# Nanobody variants against a Massilia monooxygenase

The target is the antibiotic biosynthesis monooxygenase from Massilia.

Target sequence: MARNTVRNPSDGVFRIDKFVVPAASLTAFVEQMRQIQAMFERLPGWRQKHLLTQYAGTGEFNVVTMVEWKTAAAMAVAQEIVQQQFTQEGIAPAQVLERLGVRSDRGFYIAA

Starting nanobody: EVQLVESGGGLVQPGGSLRLSCAASGRTGIPIFAAWYRQAPGKGRELVAGIYENGSTYYADSVKGRFTISRDNAKNTLYLQMNSLRPEDTAVYYCAAFYDDPEGDIETGSGASKYWGQGTLVTVSS

The predicted pose of the binder on its target:
């Protein structure tokens, strides 16, 4: 698996999560993703964010989320805070995905 | 290499106050995020309070209104003022600092270096 490890420090980093979400779970899952992205709105360091549902095409992923962060450190801190918030609310994200039947593919990207 | 040294822990009565300090050495510059975590006996480590490079702060719900994080950039020192302490605040408190590191942990997609102190014990008891 080829990876681009050369990065300009001023370039943003992208976290992109892709999901296969059963039709019966779609509304609940999208609402959960919206709440997560609302958490990010209150944190410094994000540049843009998108929550997308499949419009057309034959791709297997019907939900995609993307957040661009100013720096990898900002992304790492945001992950710590979101994880802490889930723990305080008694939410186990992996169990939520399993209960809803959602399969995920998570990746981290930089501009080419 | 960054070293973090906590101080200020001790035994205090419920309702009392303590101020924790964390002195950083080995690197110039302000971390992207500096934070206090705590670990109570038999529990996992939890994020208590943090402060971003730009001064924005985060607090766990359990400490909001009682704890205040602050930083003295000239002294490279992080503080946690803990007021109205309760027995459930009893824990080992750890200082942590996150720095931008483009060559950091590639496997998790993080370019941040995380450093931890050794911890200081806070006991809240009658």
């Amino acid at each position: 698996m080829a990876r681009n490890t050369v990065r300009n420090p001023s370039d943003g980093v992208f976290r992109i999560d892709k999901f296969v979400v059963p039709a019966a779970s779609l509304t609940a899952f999208v609402e959960q993703m919206r709440q997560i992205q609302a958490m990010f709105e209150r944190l410094p360091g994000w540049r843009q964010k998108h929550l997308l549902t499949q419009y057309a095409g034959t791709g297997e992923f019907n939900v995609v989320t993307m957040v661009e962060w100013k720096t990898a450190a900002a992304m790492a801190v945001a992950q710590e805070i979101v994880q802490q918030q889930f723990t305080q609310e008694g939410i186990a994200p992996a169990q939520v995905l399993e209960r809803l039947g959602v399969r995920s593919d998570r990746g981290f990207y930089i501009a080419a | 290499e960054v070293q973090l040294v906590e101080s200020g822990g001790g035994l205090v009565q419920p309702g009392g106050s303590l101020r924790l300090s964390c002195a950083a050495s080995g690197r110039t510059g302000i971390p992207i995020f500096a934070a206090w975590y705590r670990q109570a006996p038999g529990k996992g480590r939890e994020l208590v309070a943090g402060i971003y490079e730009n001064g924005s702060t985060y607090y766990a719900d359990s400490v909001k209104g009682r704890f205040t994080i602050s930083r003295d950039n000239a002294k490279n020192t992080l503080y946690l003022q803990m007021n109205s302490l309760r027995p459930e605040d009893t824990a080992v408190y750890y200082c942590a600092a996150f720095y931008d590191d483009p060559e950091g942990d590639i496997e998790t997609g993080s370019g941040a270096s995380k450093y931890w102190g050794q911890g200081t014990l806070v006991t809240v008891s009658s």

All structures and binding outcomes here are computed predictions, and none is an experimental measurement.

## The CDR2 and CDR3 loops

What does N54P do in the binder's CDR2?

Prediction: Computed binding goes down, so the starting design remains the incumbent. N54 grazes target P44, whereas proline makes no lasting contact. With so little contact at stake, the cost may come from restricting the loop's backbone.

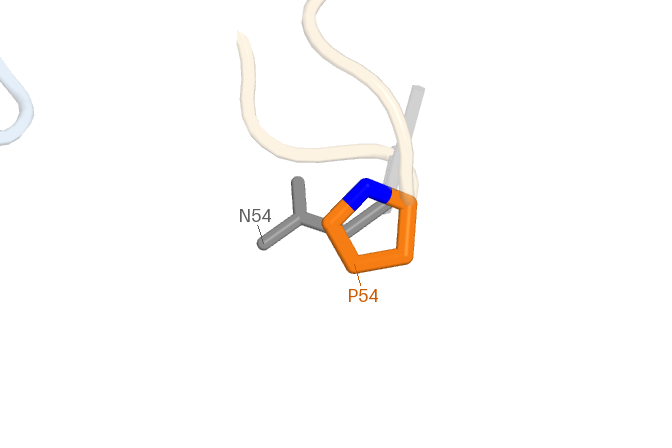
N54P, with the old side chain gray and the new one orange; target residues, blue in other close-ups, are too distant to be drawn. Only one of the repeated predictions is pictured each time, with dashes for its possible hydrogen bonds; the text goes by what most predictions agree on, which may be fewer bonds.

How does I106P fare in CDR3?

Prediction: It is predicted to be tolerated, and the incumbent stays. Isoleucine only brushes target R3, while proline rests against target M75 and F108. The position changes partners without an evident net gain.

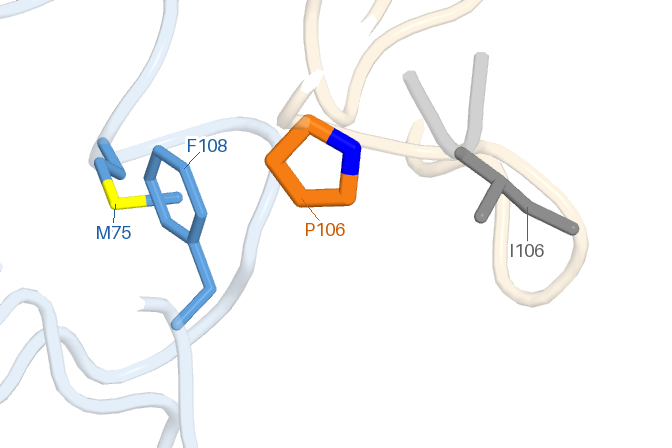
I106P with target M75 and F108.

What follows from Y52F in CDR2?

Prediction: This replacement is expected to enhance affinity and is carried forward. Phenylalanine keeps tyrosine's contacts with target P44 and V77 and also reaches I81. Binder L47 gains a backbone hydrogen bond to target Q88. A ring without the hydroxyl probably suits this nonpolar patch better.

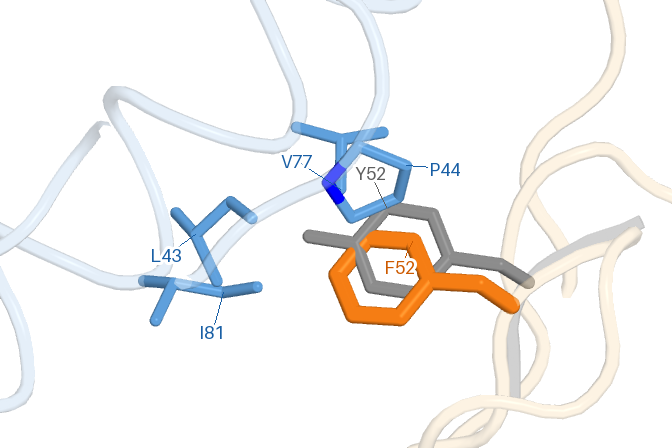
Y52F with target L43, P44, V77 and I81.

What is the effect of D100P in CDR3?

Prediction: Computed binding goes up, and this mutant becomes the incumbent. Both residues lie against target A73, and the starting salt bridge from D100 to target R7 is already absent before the replacement. Binder I106 now meets target R3, and binder G111 forms a backbone hydrogen bond with target A72. Proline may hold the loop in a helpful shape.

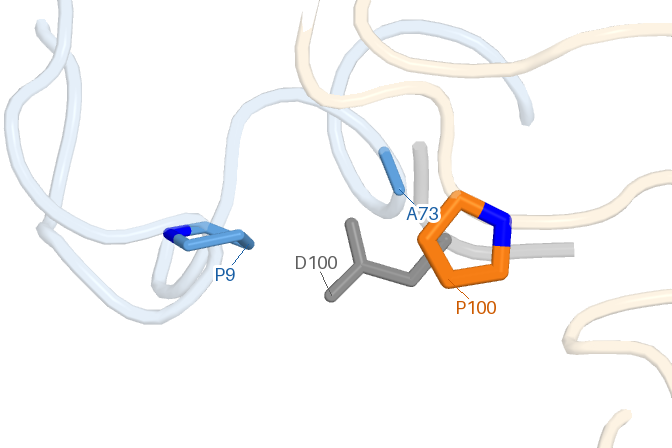
D100P with target P9 and A73.

## CDR1 against the target helix

Does F33L change anything?

Prediction: Affinity is expected to stay about level, and F33 is retained. Leucine touches target V77 and I81 as phenylalanine does, while binder F52 adds a contact with target L43. A sizeable hydrophobic side chain seems sufficient here, aromatic or not.

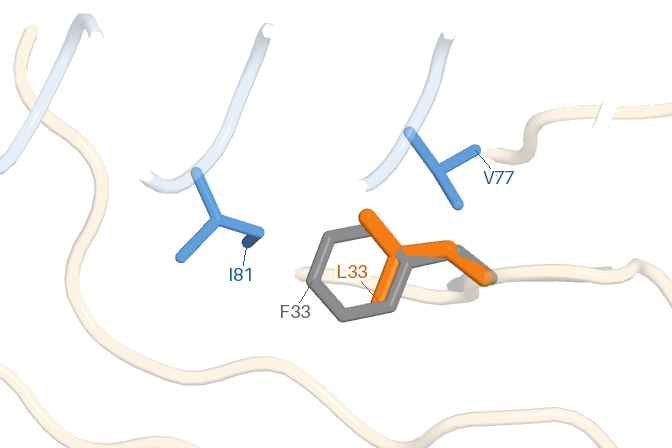
F33L with target V77 and I81.

## CDR3 and the target's N-terminal segment

What happens with G111K?

Prediction: It is expected to reduce affinity and is dropped. Lysine leans on target A72, but glycine's backbone hydrogen bond to that residue disappears, as does the contact between binder I106 and target R3. A long side chain may disturb the loop's close approach.

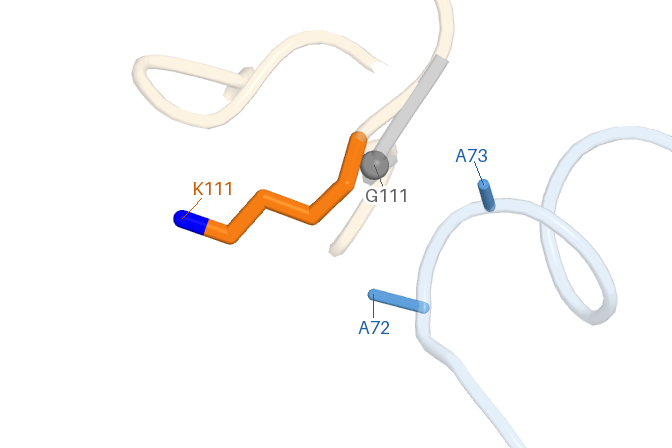
G111K with target A72 and A73.

How does P102D compare with the incumbent?

Prediction: Computed binding is essentially unchanged, so proline stays. P102 sits against target P9, whereas aspartate finds no consistent partner. The contact between the prolines appears to contribute little.

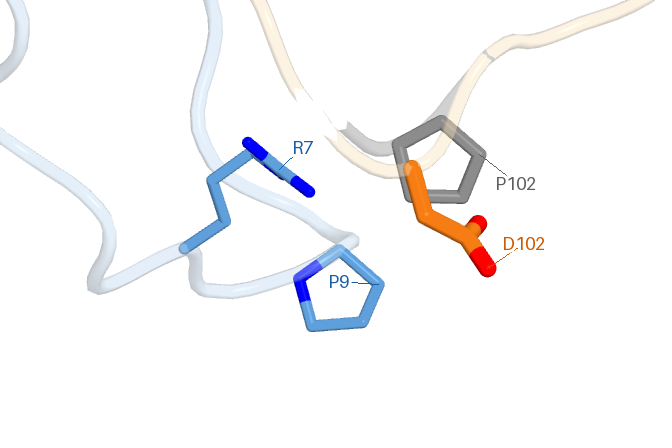
P102D with target R7 and P9.

What does G104V do?

Prediction: The replacement is predicted to be advantageous and joins Y52F and D100P in the incumbent. Glycine has no persistent contact, but valine hydrogen-bonds to target V6, backbone to backbone, and rests on target N8. Its β-branched side chain favors an extended conformation, which may help the loop pair with the target strand.

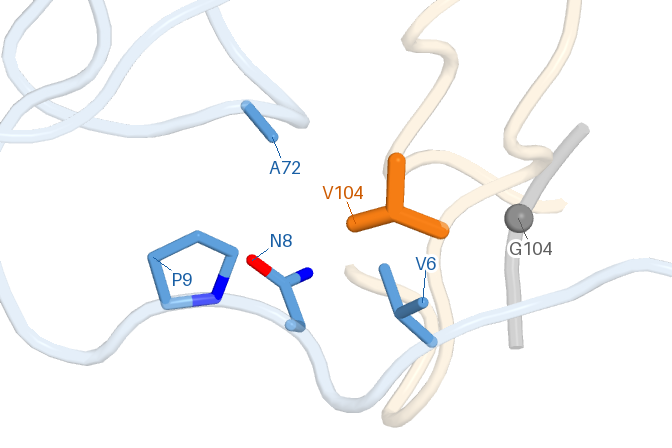
G104V with target V6, N8, P9 and A72.

And D105P, at the neighboring position?

Prediction: Computed binding goes down sharply, and D105 is kept. Aspartate lightly touches target N4 and T5, and proline loses even that. Such faint contacts hardly explain so large an effect. Proline, with its constrained ring and no amide hydrogen, may distort the backbone running beside the target strand.

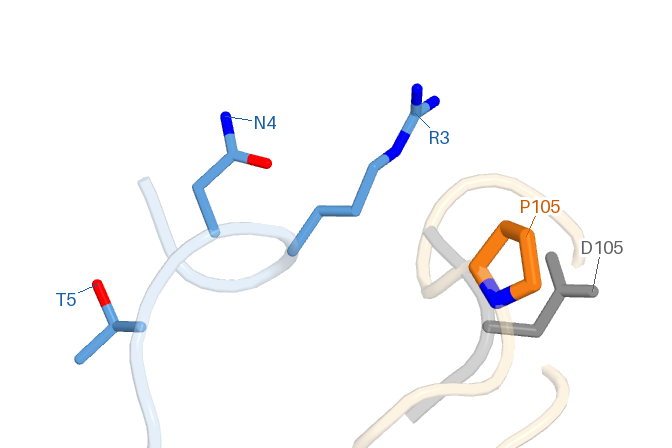
D105P with target R3, N4 and T5.

What comes of V104I?

Prediction: It is predicted to be tolerated, without displacing valine. Isoleucine preserves the backbone bond to target V6 and the contact with N8, and extends to target P9 and A72. The extra reach brings no clear benefit, suggesting that the shared β-branching and backbone pairing matter more.

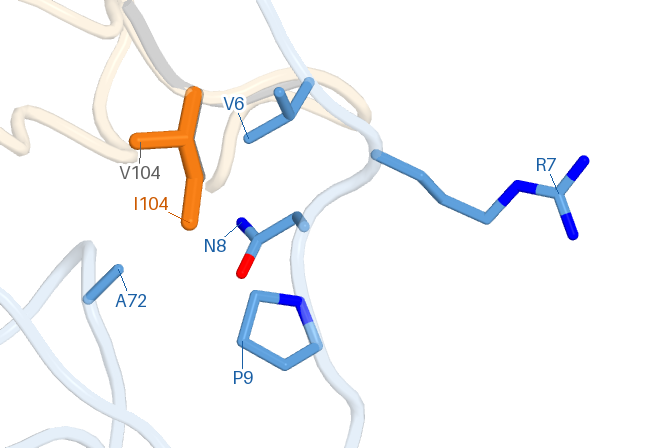
V104I with target V6, R7, N8, P9 and A72.

## Around the target helix and P44 loop

How does S56P affect CDR2?

Prediction: Computed binding holds steady, and the incumbent stands. Serine's glancing contact with target P44 is lost, while binder E103, over in CDR3, gains a salt bridge with target R3. These changes may be minor or may offset each other.

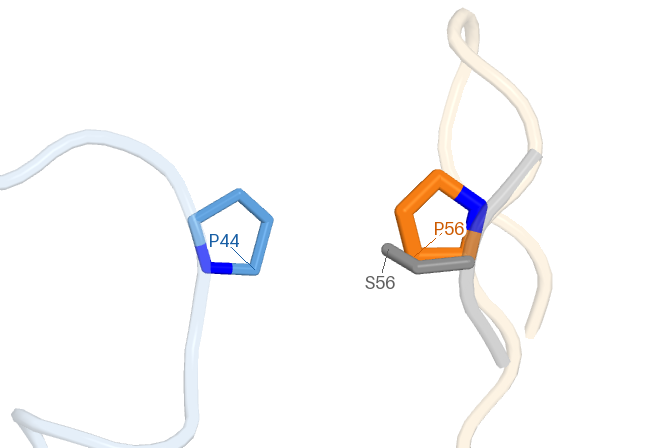
S56P with target P44.

What is the outcome of A112M in CDR3?

Prediction: The replacement is predicted to be damaging and is not kept. Alanine sits against target A73, and methionine spreads across A73, A76 and V77. The added contacts do not explain the decline, though a long, flexible side chain may be costly to fit so near the helix.

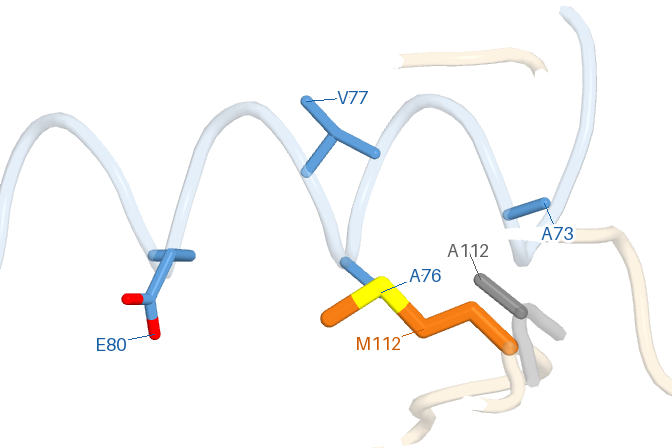
A112M with target A73, A76, V77 and E80.

What about I32A in CDR1?

Prediction: Little change in affinity is expected, and isoleucine remains. I32 lies against target A73 and A74, whereas alanine only skims A73 and V77. Bulk at this position appears dispensable.

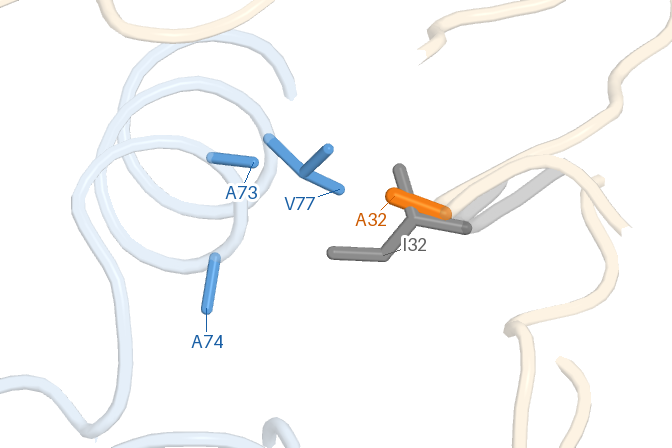
I32A with target A73, A74 and V77.

How does F33P fare in the same loop?

Prediction: It is expected to reduce affinity greatly, so F33 stays. Phenylalanine covers target V77 and I81, but proline meets A73 and V77, and the nanobody settles in a different position. Binder I32, L47 and F52 lose their respective contacts with target A73, Q84 and I81. Binder S56 and Y58 pick up target P44 and L43, evidently without compensating. Since leucine is tolerated here, the likely cause is lost hydrophobic reach, a distorted backbone, or both.

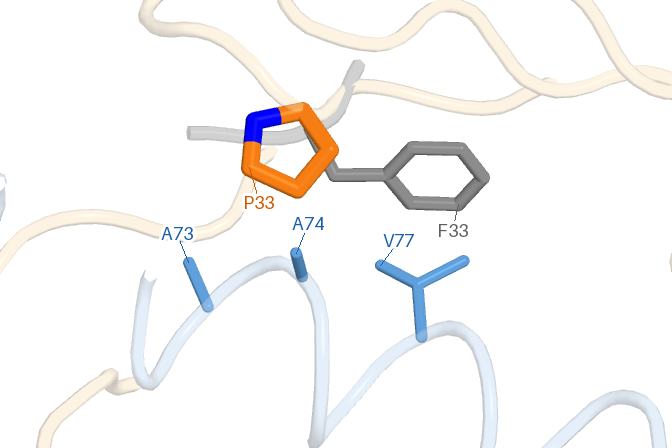
F33P with target A73, A74 and V77.

## CDR3 beside target N8

What does P102D do now that the binder carries V104?

Prediction: It is again predicted to be tolerated and is not adopted. In this setting, proline and aspartate each form a main-chain hydrogen bond with the backbone of target N8. A bond that needs neither side chain may explain why they are interchangeable.

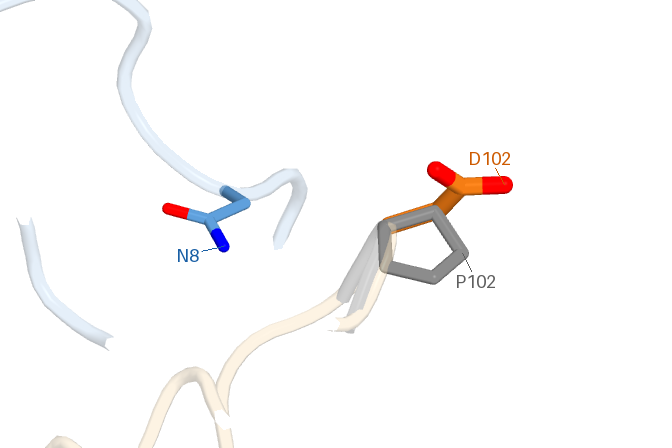
P102D with target N8.

What follows from G111M?

Prediction: Computed binding goes down, and glycine is retained. G111 lies in light contact with target N8, A72, A73 and A76, while methionine presses on V6 and A72. Binder T108 gains a backbone hydrogen bond to target Q79, but binder P100 loses touch with target A73. Lysine also fares worse here, which points to bulk or lost backbone freedom more than to charge.

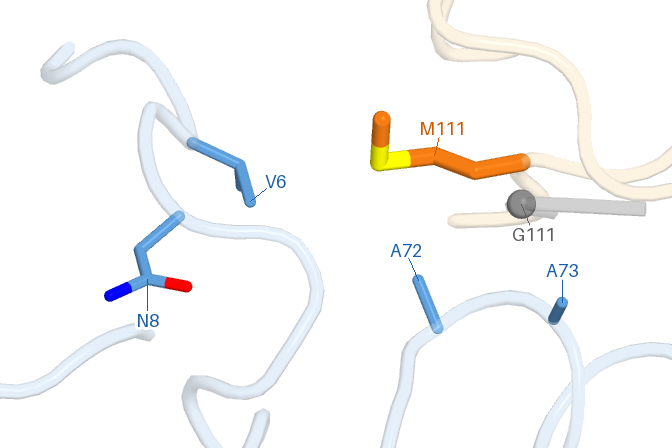
G111M with target V6, N8, A72 and A73.

## The whole interface

Which design comes out best?

The nanobody carrying Y52F, D100P and G104V is predicted to bind far better than the starting design, and its interface is modelled with confidence.

Final sequence: EVQLVESGGGLVQPGGSLRLSCAASGRTGIPIFAAWYRQAPGKGRELVAGIFENGSTYYADSVKGRFTISRDNAKNTLYLQMNSLRPEDTAVYYCAAFYPDPEVDIETGSGASKYWGQGTLVTVSS

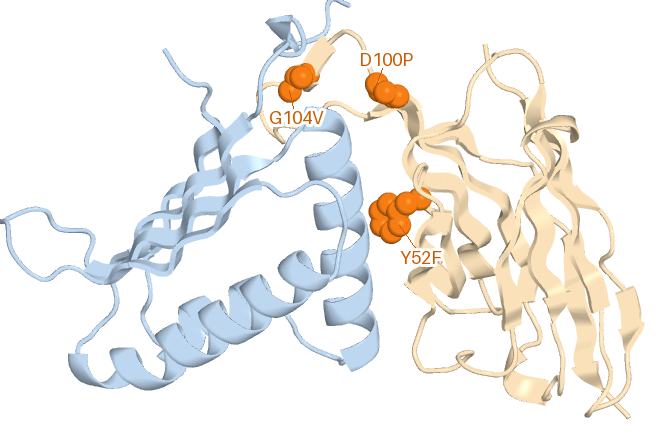
The final complex, with the target pale blue, the binder pale orange and the side chains from Y52F, D100P and G104V as orange spheres.

What does this target want from a binder?

The predictions favor hydrophobic cover for the target helix around V77 and I81, supplied by binder F33, L47, F52, Y58 and F98. Phenylalanine is preferred to tyrosine at 52, and either phenylalanine or leucine serves at 33. Beside this patch, target E80 takes a hydrogen bond from binder Y37 and a salt bridge from binder K114. The roles of binder positions 37, 47, 58, 98 and 114 rest on modelled contacts alone, since no mutant tests them.

They also favor a CDR3 whose backbone pairs with the target's N-terminal segment, with binder P102, V104 and I106 bonding to target N8, V6 and N4. Proline at 100 and valine or isoleucine at 104 seem to support that shape. Binder positions 111 and 112, near the start of the target helix, do best with small residues: glycine and alanine, respectively.

The replacements to avoid are long side chains at 111 or 112 and proline at 54 or, above all, at 33 or 105. Proline needs judging site by site, and added contacts alone do not reliably raise predicted affinity.